Student: How does this starting nanobody sit on its target, the bacterial large ribosomal subunit protein bL17?

Target: MRNRKLGRTADHRKALLRNMATSVIQYGQIETTEMKAKEVSAVVDSLVTLAKRGDLHARRQAAAYVRNIEVDENGTTALQKLFNEIGPEYADRTGGYTRVVKTRIRRGDAAPMAIVEFVK

Nanobody: QLQLVESGGGLVQAGGSLRLSCTASGSADSMGWFRQGPGKEREFVASIEWSSGGTYYADSVKGRFTISRDNAKNTLYLQMNSLKSEDTAVYYCAARVYITYDFYRVHWGKGTRVTVSS

Structure prediction before any mutation:
């Protein structure tokens, strides 16, 4: 059997990436390692592209990735925010909806850190 | 709902100094300064780990800027010396709050303008 440990590690990284993308939708920005920030940036850009389409197929694609969480006191879900607020906000922009801003080196493991945030 | 309020921006002559302040309404794991010059992307300036006091600086400001904090007042400072026209920007206070793993939420202030005239 090929490395079950590597499979679990890959699944954990994918779950983290989904959580981070959902948090960028929820909060507008997060900080993580630069490598992860670049990955999240690509994912969130793809999700915004789906939100700009707005059709049922796009919603189903995004729903398979974005976590089913409420992001405000009114019960708005992350998916609803993505399609009803964020997508329309970027209607006039043709890509590059997020950017990665380098911040610092983390002490323990010397990992370069960055903020991924929506461009305005 | 962490709120960050900056102050201390203004007009200053090249070679001069300014001190920026940022008061936080709650706790953060680290705080820092970013800036956005005319027609440029927002860039990192400096940060400080809140508990340890460890500091980080962008190369462009090392030796000229000093970041510090007052834990009792929940206030972040940036002492900016030997200012250059290139330092002209809106300066934003930022706070990093631990969420899970090595992934953090970032809060931003509304910014304070610094203009360096020659």
């Amino acid at each position: 059997m090929r490395n079950r440990k590597l499979g679990r590690t890959a699944d954990h990284r994918k779950a983290l990436l989904r959580n981070m993308a959902t948090s960028v939708i929820q909060y507008g920005q997060i900080e993580t390692t630069e490598m992860k920030a670049k990955e999240v940036s690509a994912v969130v850009d793809s999700l915004v592209t789906l939100a700009k389409r707005g059709d049922l197929h796009a919603r189903r694609q995004a729903a398979a990735y974005v976590r089913n969480i409420e992001v405000d006191e009114n019960g708005t879900t992350a998916l609803q925010k993505l399609f009803n607020e964020i997508g329309p906000e970027y209607a006039d922009r043709t890509g590059g909806y997020t950017r990665v801003v380098k911040t610092r080196i983390r002490r323990g493991d010397a990992a370069p850190m960055a903020i991924v945030e929506f461009v305005k | 709902q962490l709120q960050l309020v900056e102050s201390g921006g203004g007009l200053v002559q090249a070679g001069g100094s300014l001190r920026l302040s940022c008061t936080a309404s709650g706790s953060a794991d680290s705080m820092g300064w970013f800036r956005q010059g005319p027609g440029k992307e927002r860039e990192f300036v400096a940060s400080i780990e809140w508990s340890s006091g460890g500091t980080y600086y962008a190369d462009s400001v090392k030796g000229r800027f000093t970041i510090s904090r007052d834990n009792a007042k929940n206030t972040l400072y940036l002492q900016m010396n030997s200012l250059k026209s290139e330092d002209t920007a809106v300066y934003y206070c930022a706070a990093r709050v631990y969420i899970t793993y090595d992934f953090y939420r970032v809060h931003w202030g509304k910014g304070t303008r610094v203009t360096v005239s020659s």

Tutor: The structures and binding effects here all come from computation, not measurement. Numbering is sequential along each chain, without an antibody scheme. Binder Phe103 rests against target Met20, Ser23 and Ile30, while binder Phe34, Val106 and Trp108 gather around target Ile115. Binder Tyr104 makes a backbone-to-backbone hydrogen bond with target Glu31. Salt bridges join binder Arg42, Arg96 and Asp102 to target Glu117, Glu31 and Lys36, respectively. This is the parent until a better variant replaces it.

Student: What does swapping Asp102→Arg/Tyr104→Phe in the binder do?

Tutor: It is predicted to be harmful, and the variant finds no reliable pose. Arginine would put a positive charge where aspartate pairs with target Lys36, a plausible cause, though the two swaps aren't separated.

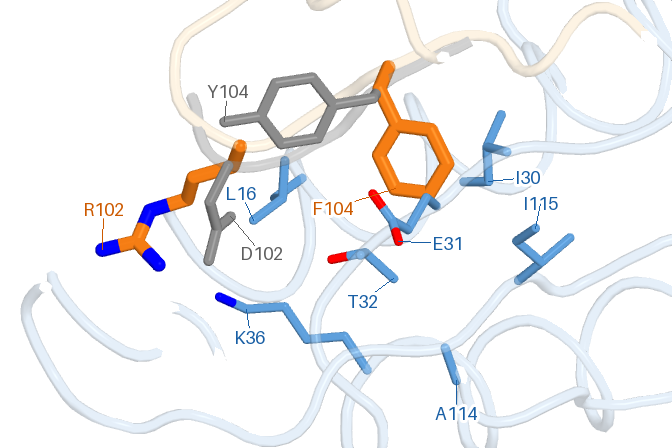
Asp102→Arg/Tyr104→Phe laid onto the parent's pose near target Glu31, Thr32 and Lys36, with old side chains gray, new ones orange and target residues blue. Here and below, any dashes link polar atoms that lie close in one sampled model; a bond that most other predictions lack is treated as absent in the text.

Student: And Arg96→Lys/His107→Asp?

Tutor: Also harmful in the prediction. In the parent, Arg96 pairs with target Glu31 and His107 grazes target Gln29. The variant's placement is too uncertain to explain the loss.

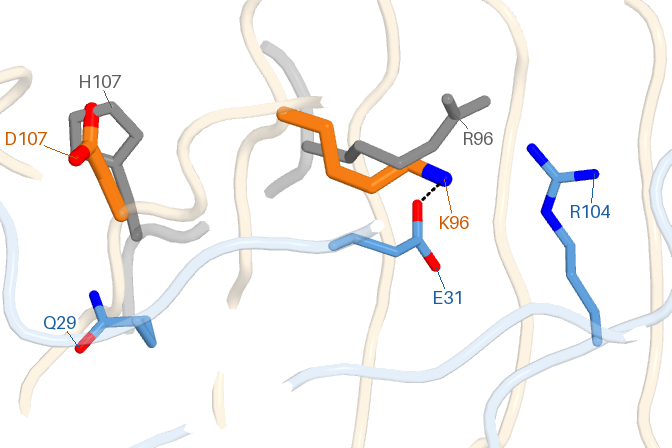
Arg96→Lys/His107→Asp near target Gln29 and Glu31.

Student: What about Val106→Gln?

Tutor: That swap is predicted to be harmful. Valine lies against target Ile115 and hydrogen-bonds through its backbone to target Gln29. No dependable pose emerges with glutamine, which probably suits that greasy neighbor poorly.

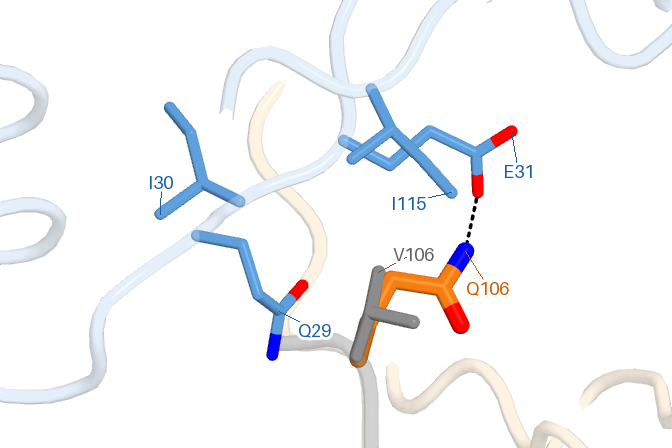
Val106→Gln near target Gln29 and Ile115.

Student: How does Tyr98→Arg/Phe103→Val fare?

Tutor: The pair is predicted to be helpful and becomes the parent. Valine keeps phenylalanine's contacts with target Met20 and Ile30 but no longer reaches Ser23. Binder position 98 has no lasting contact before or after. A smaller aliphatic group may fit better at 103, but either swap could be responsible.

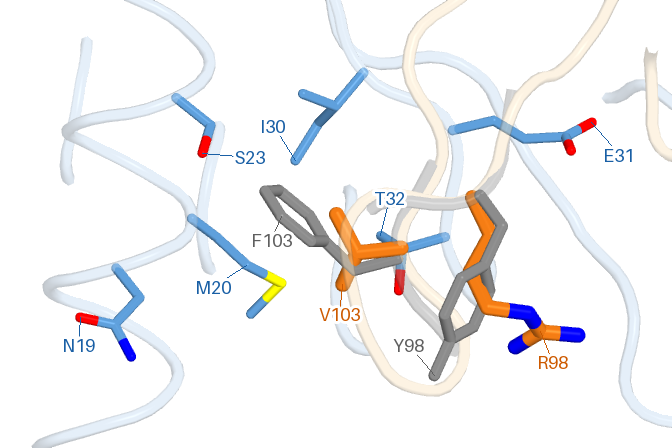
Tyr98→Arg/Phe103→Val with target Met20, Ser23 and Ile30.

Student: What happens with Tyr104→Lys?

Tutor: The predicted effect is harmful. The backbone bond survives, but the ring's packing against target Glu31 and Met113 goes. Lysine also brings its charge near target Arg104, which likely repels it.

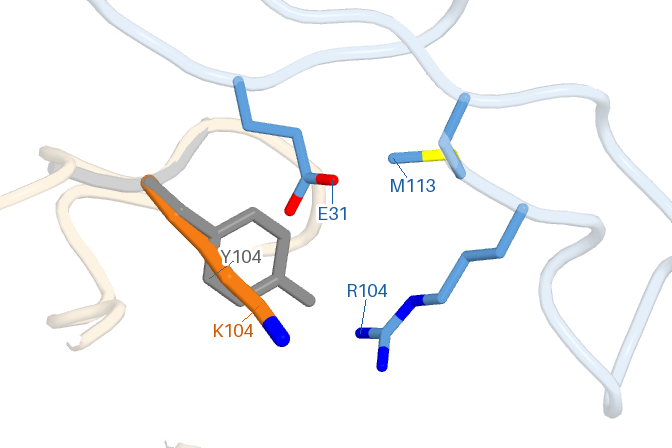
Tyr104→Lys near target Glu31, Arg104 and Met113.

Student: And Tyr101→Gly/Tyr104→Asp?

Tutor: Very harmful, by the prediction. Aspartate keeps the backbone bond but replaces the ring's packing with a negative charge beside target Glu31. With both charges nearby on the target, either sign may meet repulsion here. Glycine loses a faint touch on target Arg106 and could also loosen the loop.

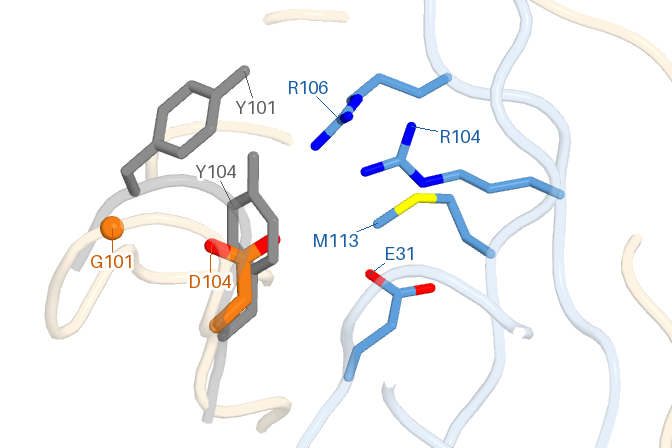
Tyr101→Gly/Tyr104→Asp near target Glu31 and Arg106.

Student: What of Gly54→Asp/Val106→Ala?

Tutor: Together they are predicted to be harmful. Alanine retains the backbone bond to target Gln29 but falls short of Ile115, again suggesting that this packing matters. Aspartate loses glycine's light contact with target Arg107, and salt bridges to target Glu117 and Arg106 vanish elsewhere, so the blame may be shared.

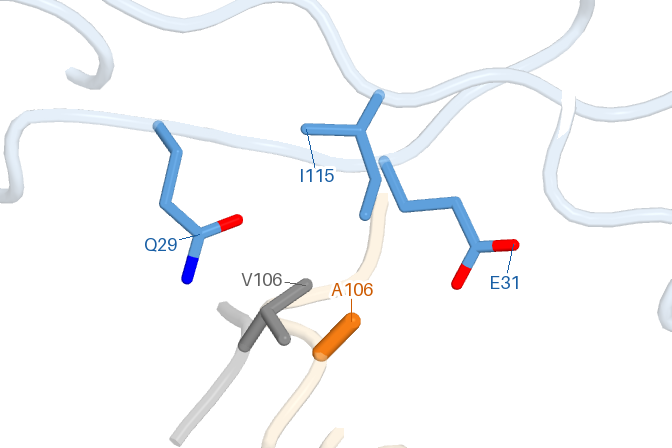
Val106→Ala near target Gln29 and Ile115.

Student: Does Gly54→Pro change anything?

Tutor: It is predicted to be harmless, with no real gain, so the parent stays. Proline, like glycine, only brushes target Arg107.

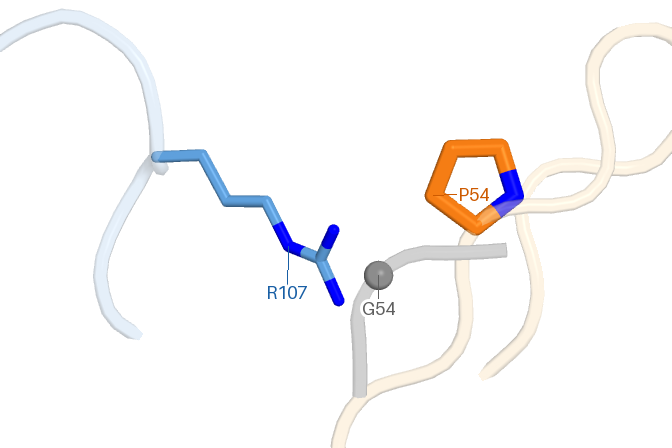
Gly54→Pro beside target Arg107.

Student: How about Ile99→Thr/Tyr104→Met?

Tutor: This variant is predicted to be severely harmful. In the parent, Ile99 leans on target Tyr27, and Tyr104 on target Glu31 and Met113. Both patches may suffer, but without a trustworthy pose the cause stays open.

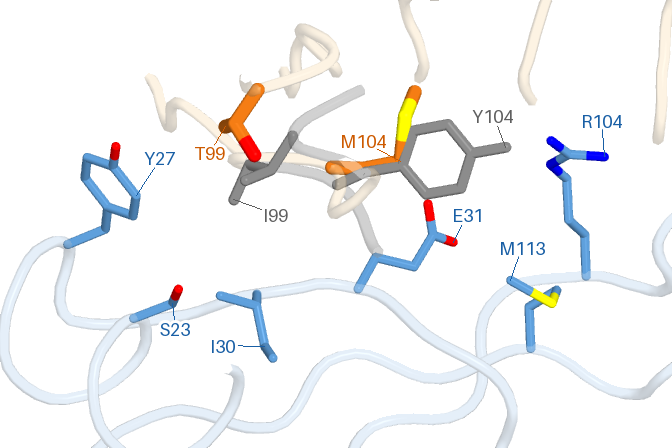
Ile99→Thr/Tyr104→Met with target Tyr27, Glu31 and Met113.

Student: And Ser47→Gly?

Tutor: Neutral in the prediction, and not carried forward. A marginal contact with target Arg104 disappears. Binder Arg96 trades its closeness to that arginine for packing on target Ile105, while binder Asp102 loses its bridge to target Arg106, changes that may cancel.

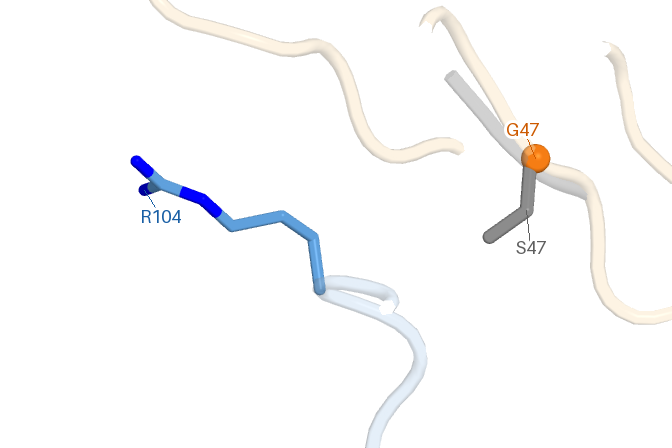
Ser47→Gly beside target Arg104.

Student: What does Arg96→Gly do?

Tutor: It is predicted to be helpful and joins the parent. Arginine packs against target Glu31 and forms a salt bridge there, but also sits near the positive target Arg104. Glycine makes no stable contact, while binder Glu49 and Ser52 now engage target Arg107. Relief from repulsion or crowding seems to outweigh the lost bridge.

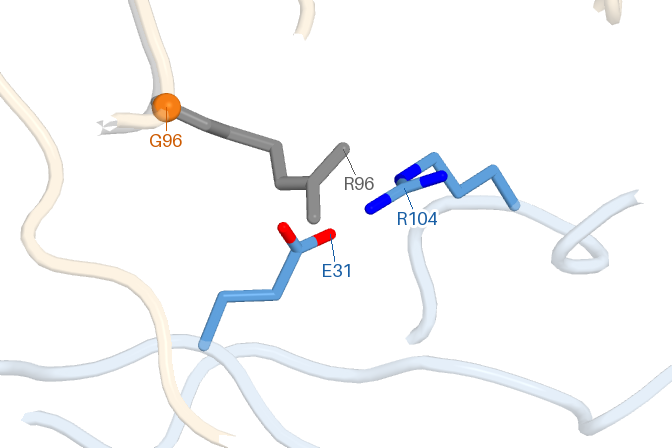
Arg96→Gly near target Glu31 and Arg104.

Student: What about Tyr104→Thr?

Tutor: The prediction is that it is harmless, and the parent keeps tyrosine. Threonine loses target Met113 but holds both the backbone bond and the packing on target Glu31, so a ring appears dispensable in this setting.

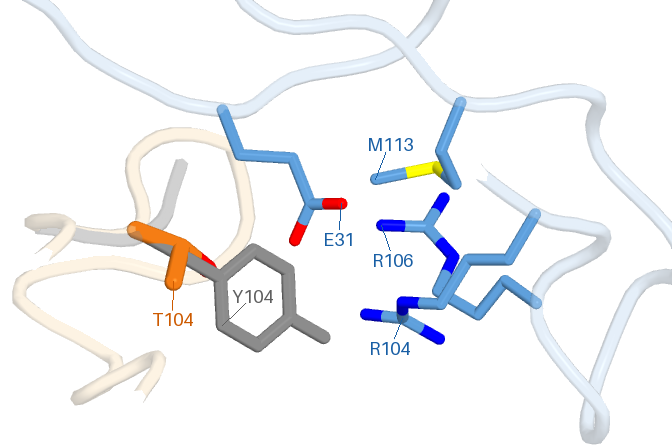
Tyr104→Thr near target Glu31 and Met113.

Student: And Tyr101→Glu/Tyr104→Thr?

Tutor: Again predicted to be harmless, leaving the parent unchanged. Threonine behaves as before. Tyr101 only skims target Arg106 and Asp109, and glutamate skims just the arginine, without forming a salt bridge.

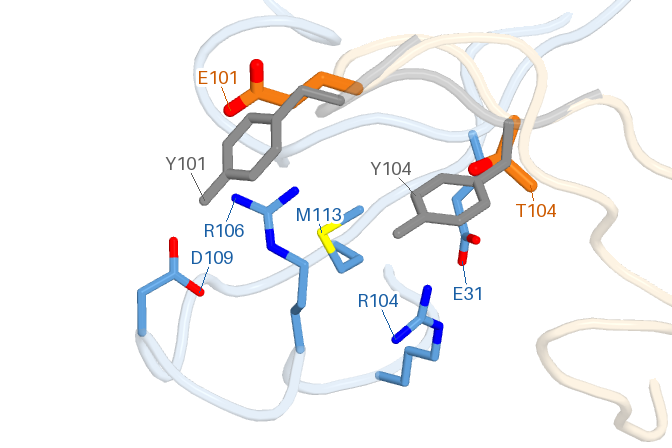
Tyr101→Glu/Tyr104→Thr near target Glu31, Arg106 and Asp109.

Student: How does Tyr104→Asn compare?

Tutor: It is predicted to be harmful. Asparagine keeps the backbone bond and adds another hydrogen bond to target Glu31, yet packs against neither that residue nor target Met113. Set beside threonine, this suggests that packing on Glu31 is worth more than an extra polar bond.

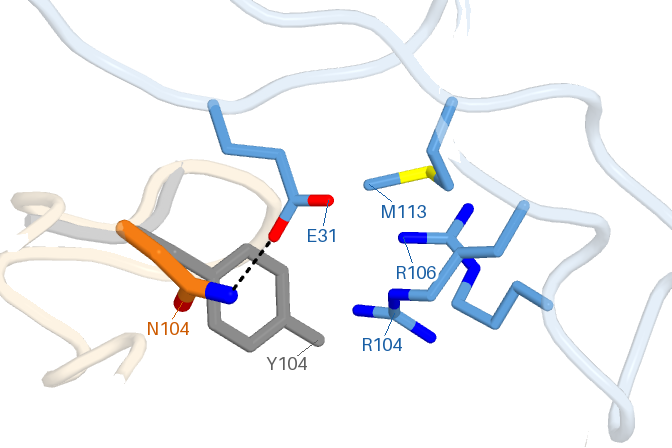
Tyr104→Asn near target Glu31 and Met113.

Student: What comes of Ser30→Val/Val103→Leu?

Tutor: The pair is predicted to be very helpful, giving a new parent. Val30 packs against target Arg104, which serine hardly reaches. Leu103 holds target Met20 and Ile30 and regains Ser23. Binder Phe44 and Val106 also gain packing on target Arg104 and Glu31, respectively. Snugger nonpolar contact is the likely reason, though neither swap is isolated.

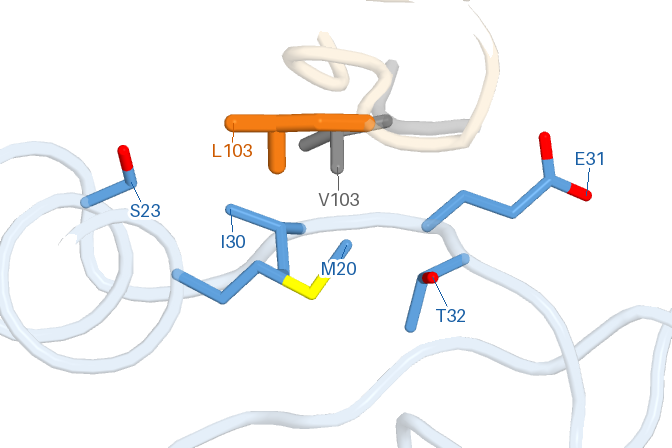
Val103→Leu near target Met20, Ser23 and Ile30.

Student: And Val30→Asp/Tyr104→Thr?

Tutor: Strongly harmful, according to the prediction. Aspartate exchanges valine's packing on target Arg104 for a salt bridge, and threonine now keeps only its backbone bond to target Glu31. Threonine's earlier tolerance casts suspicion on aspartate, but this parent is different, so both may contribute.

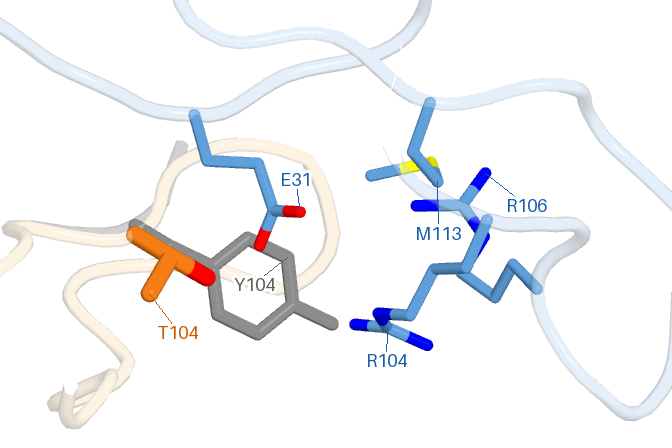
Tyr104→Thr near target Glu31, Arg104 and Met113.

Student: What about Asp102→Tyr/Leu103→Asn?

Tutor: That is predicted to be harmful. Tyrosine lies against target Leu16 and Lys36 but gives up the salt bridges to target Lys36 and Arg106. Asparagine still touches target Met20 and hydrogen-bonds to Thr32, but leaves Ser23 and Ile30. Either trade could account for the decline.

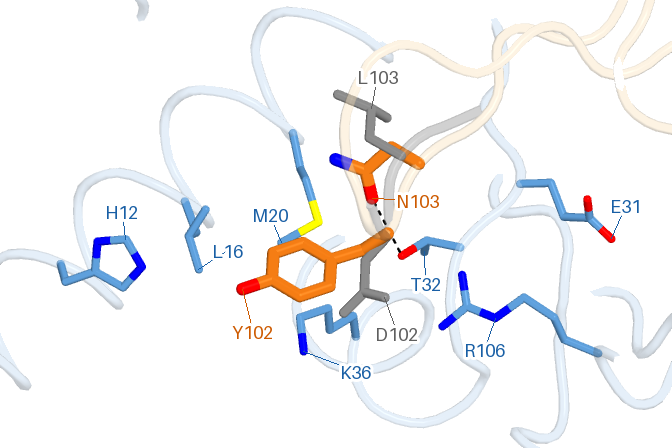
Asp102→Tyr/Leu103→Asn near target Leu16, Met20, Thr32 and Lys36.

Student: Which design is best overall?

Tutor: The one carrying Ser30→Val/Arg96→Gly/Tyr98→Arg/Phe103→Leu. Together these swaps are predicted to be very helpful relative to the start, and the interface is modelled with confidence.

Its sequence: QLQLVESGGGLVQAGGSLRLSCTASGSADVMGWFRQGPGKEREFVASIEWSSGGTYYADSVKGRFTISRDNAKNTLYLQMNSLKSEDTAVYYCAAGVRITYDLYRVHWGKGTRVTVSS

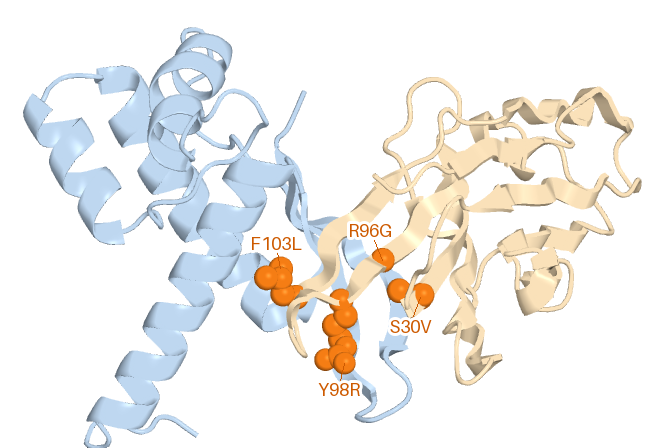
The whole final complex, with the target pale blue, the binder pale orange and side chains that differ from the start as orange spheres.

Student: So what does this target want from a binder?

Tutor: The predictions favor close packing along its strands and the neighboring helix. That means leucine at binder 103 against target Met20, Ser23 and Ile30, valine at binder 106 against target Ile115, and valine at binder 30 against target Arg104. Binder 104 does best pairing its backbone with target Glu31 while also packing on it, as tyrosine does and threonine sometimes can.

Around these, the best design keeps Asp102 for target Lys36 and Arg106, and Ile99 for target Tyr27. Its aromatic Phe34, Phe44, Tyr56 and Trp108 cover the strands, although no variant tests them.

The predictions disfavor charged residues or asparagine at binder 104, glutamine and possibly alanine at 106, and arginine at 96, where glycine does better. Because target Glu31 and Arg104 present opposite charges close together, a side chain attracted to one may be repelled by the other. Across these variants, a new salt bridge or hydrogen bond appears to be poor compensation for lost packing.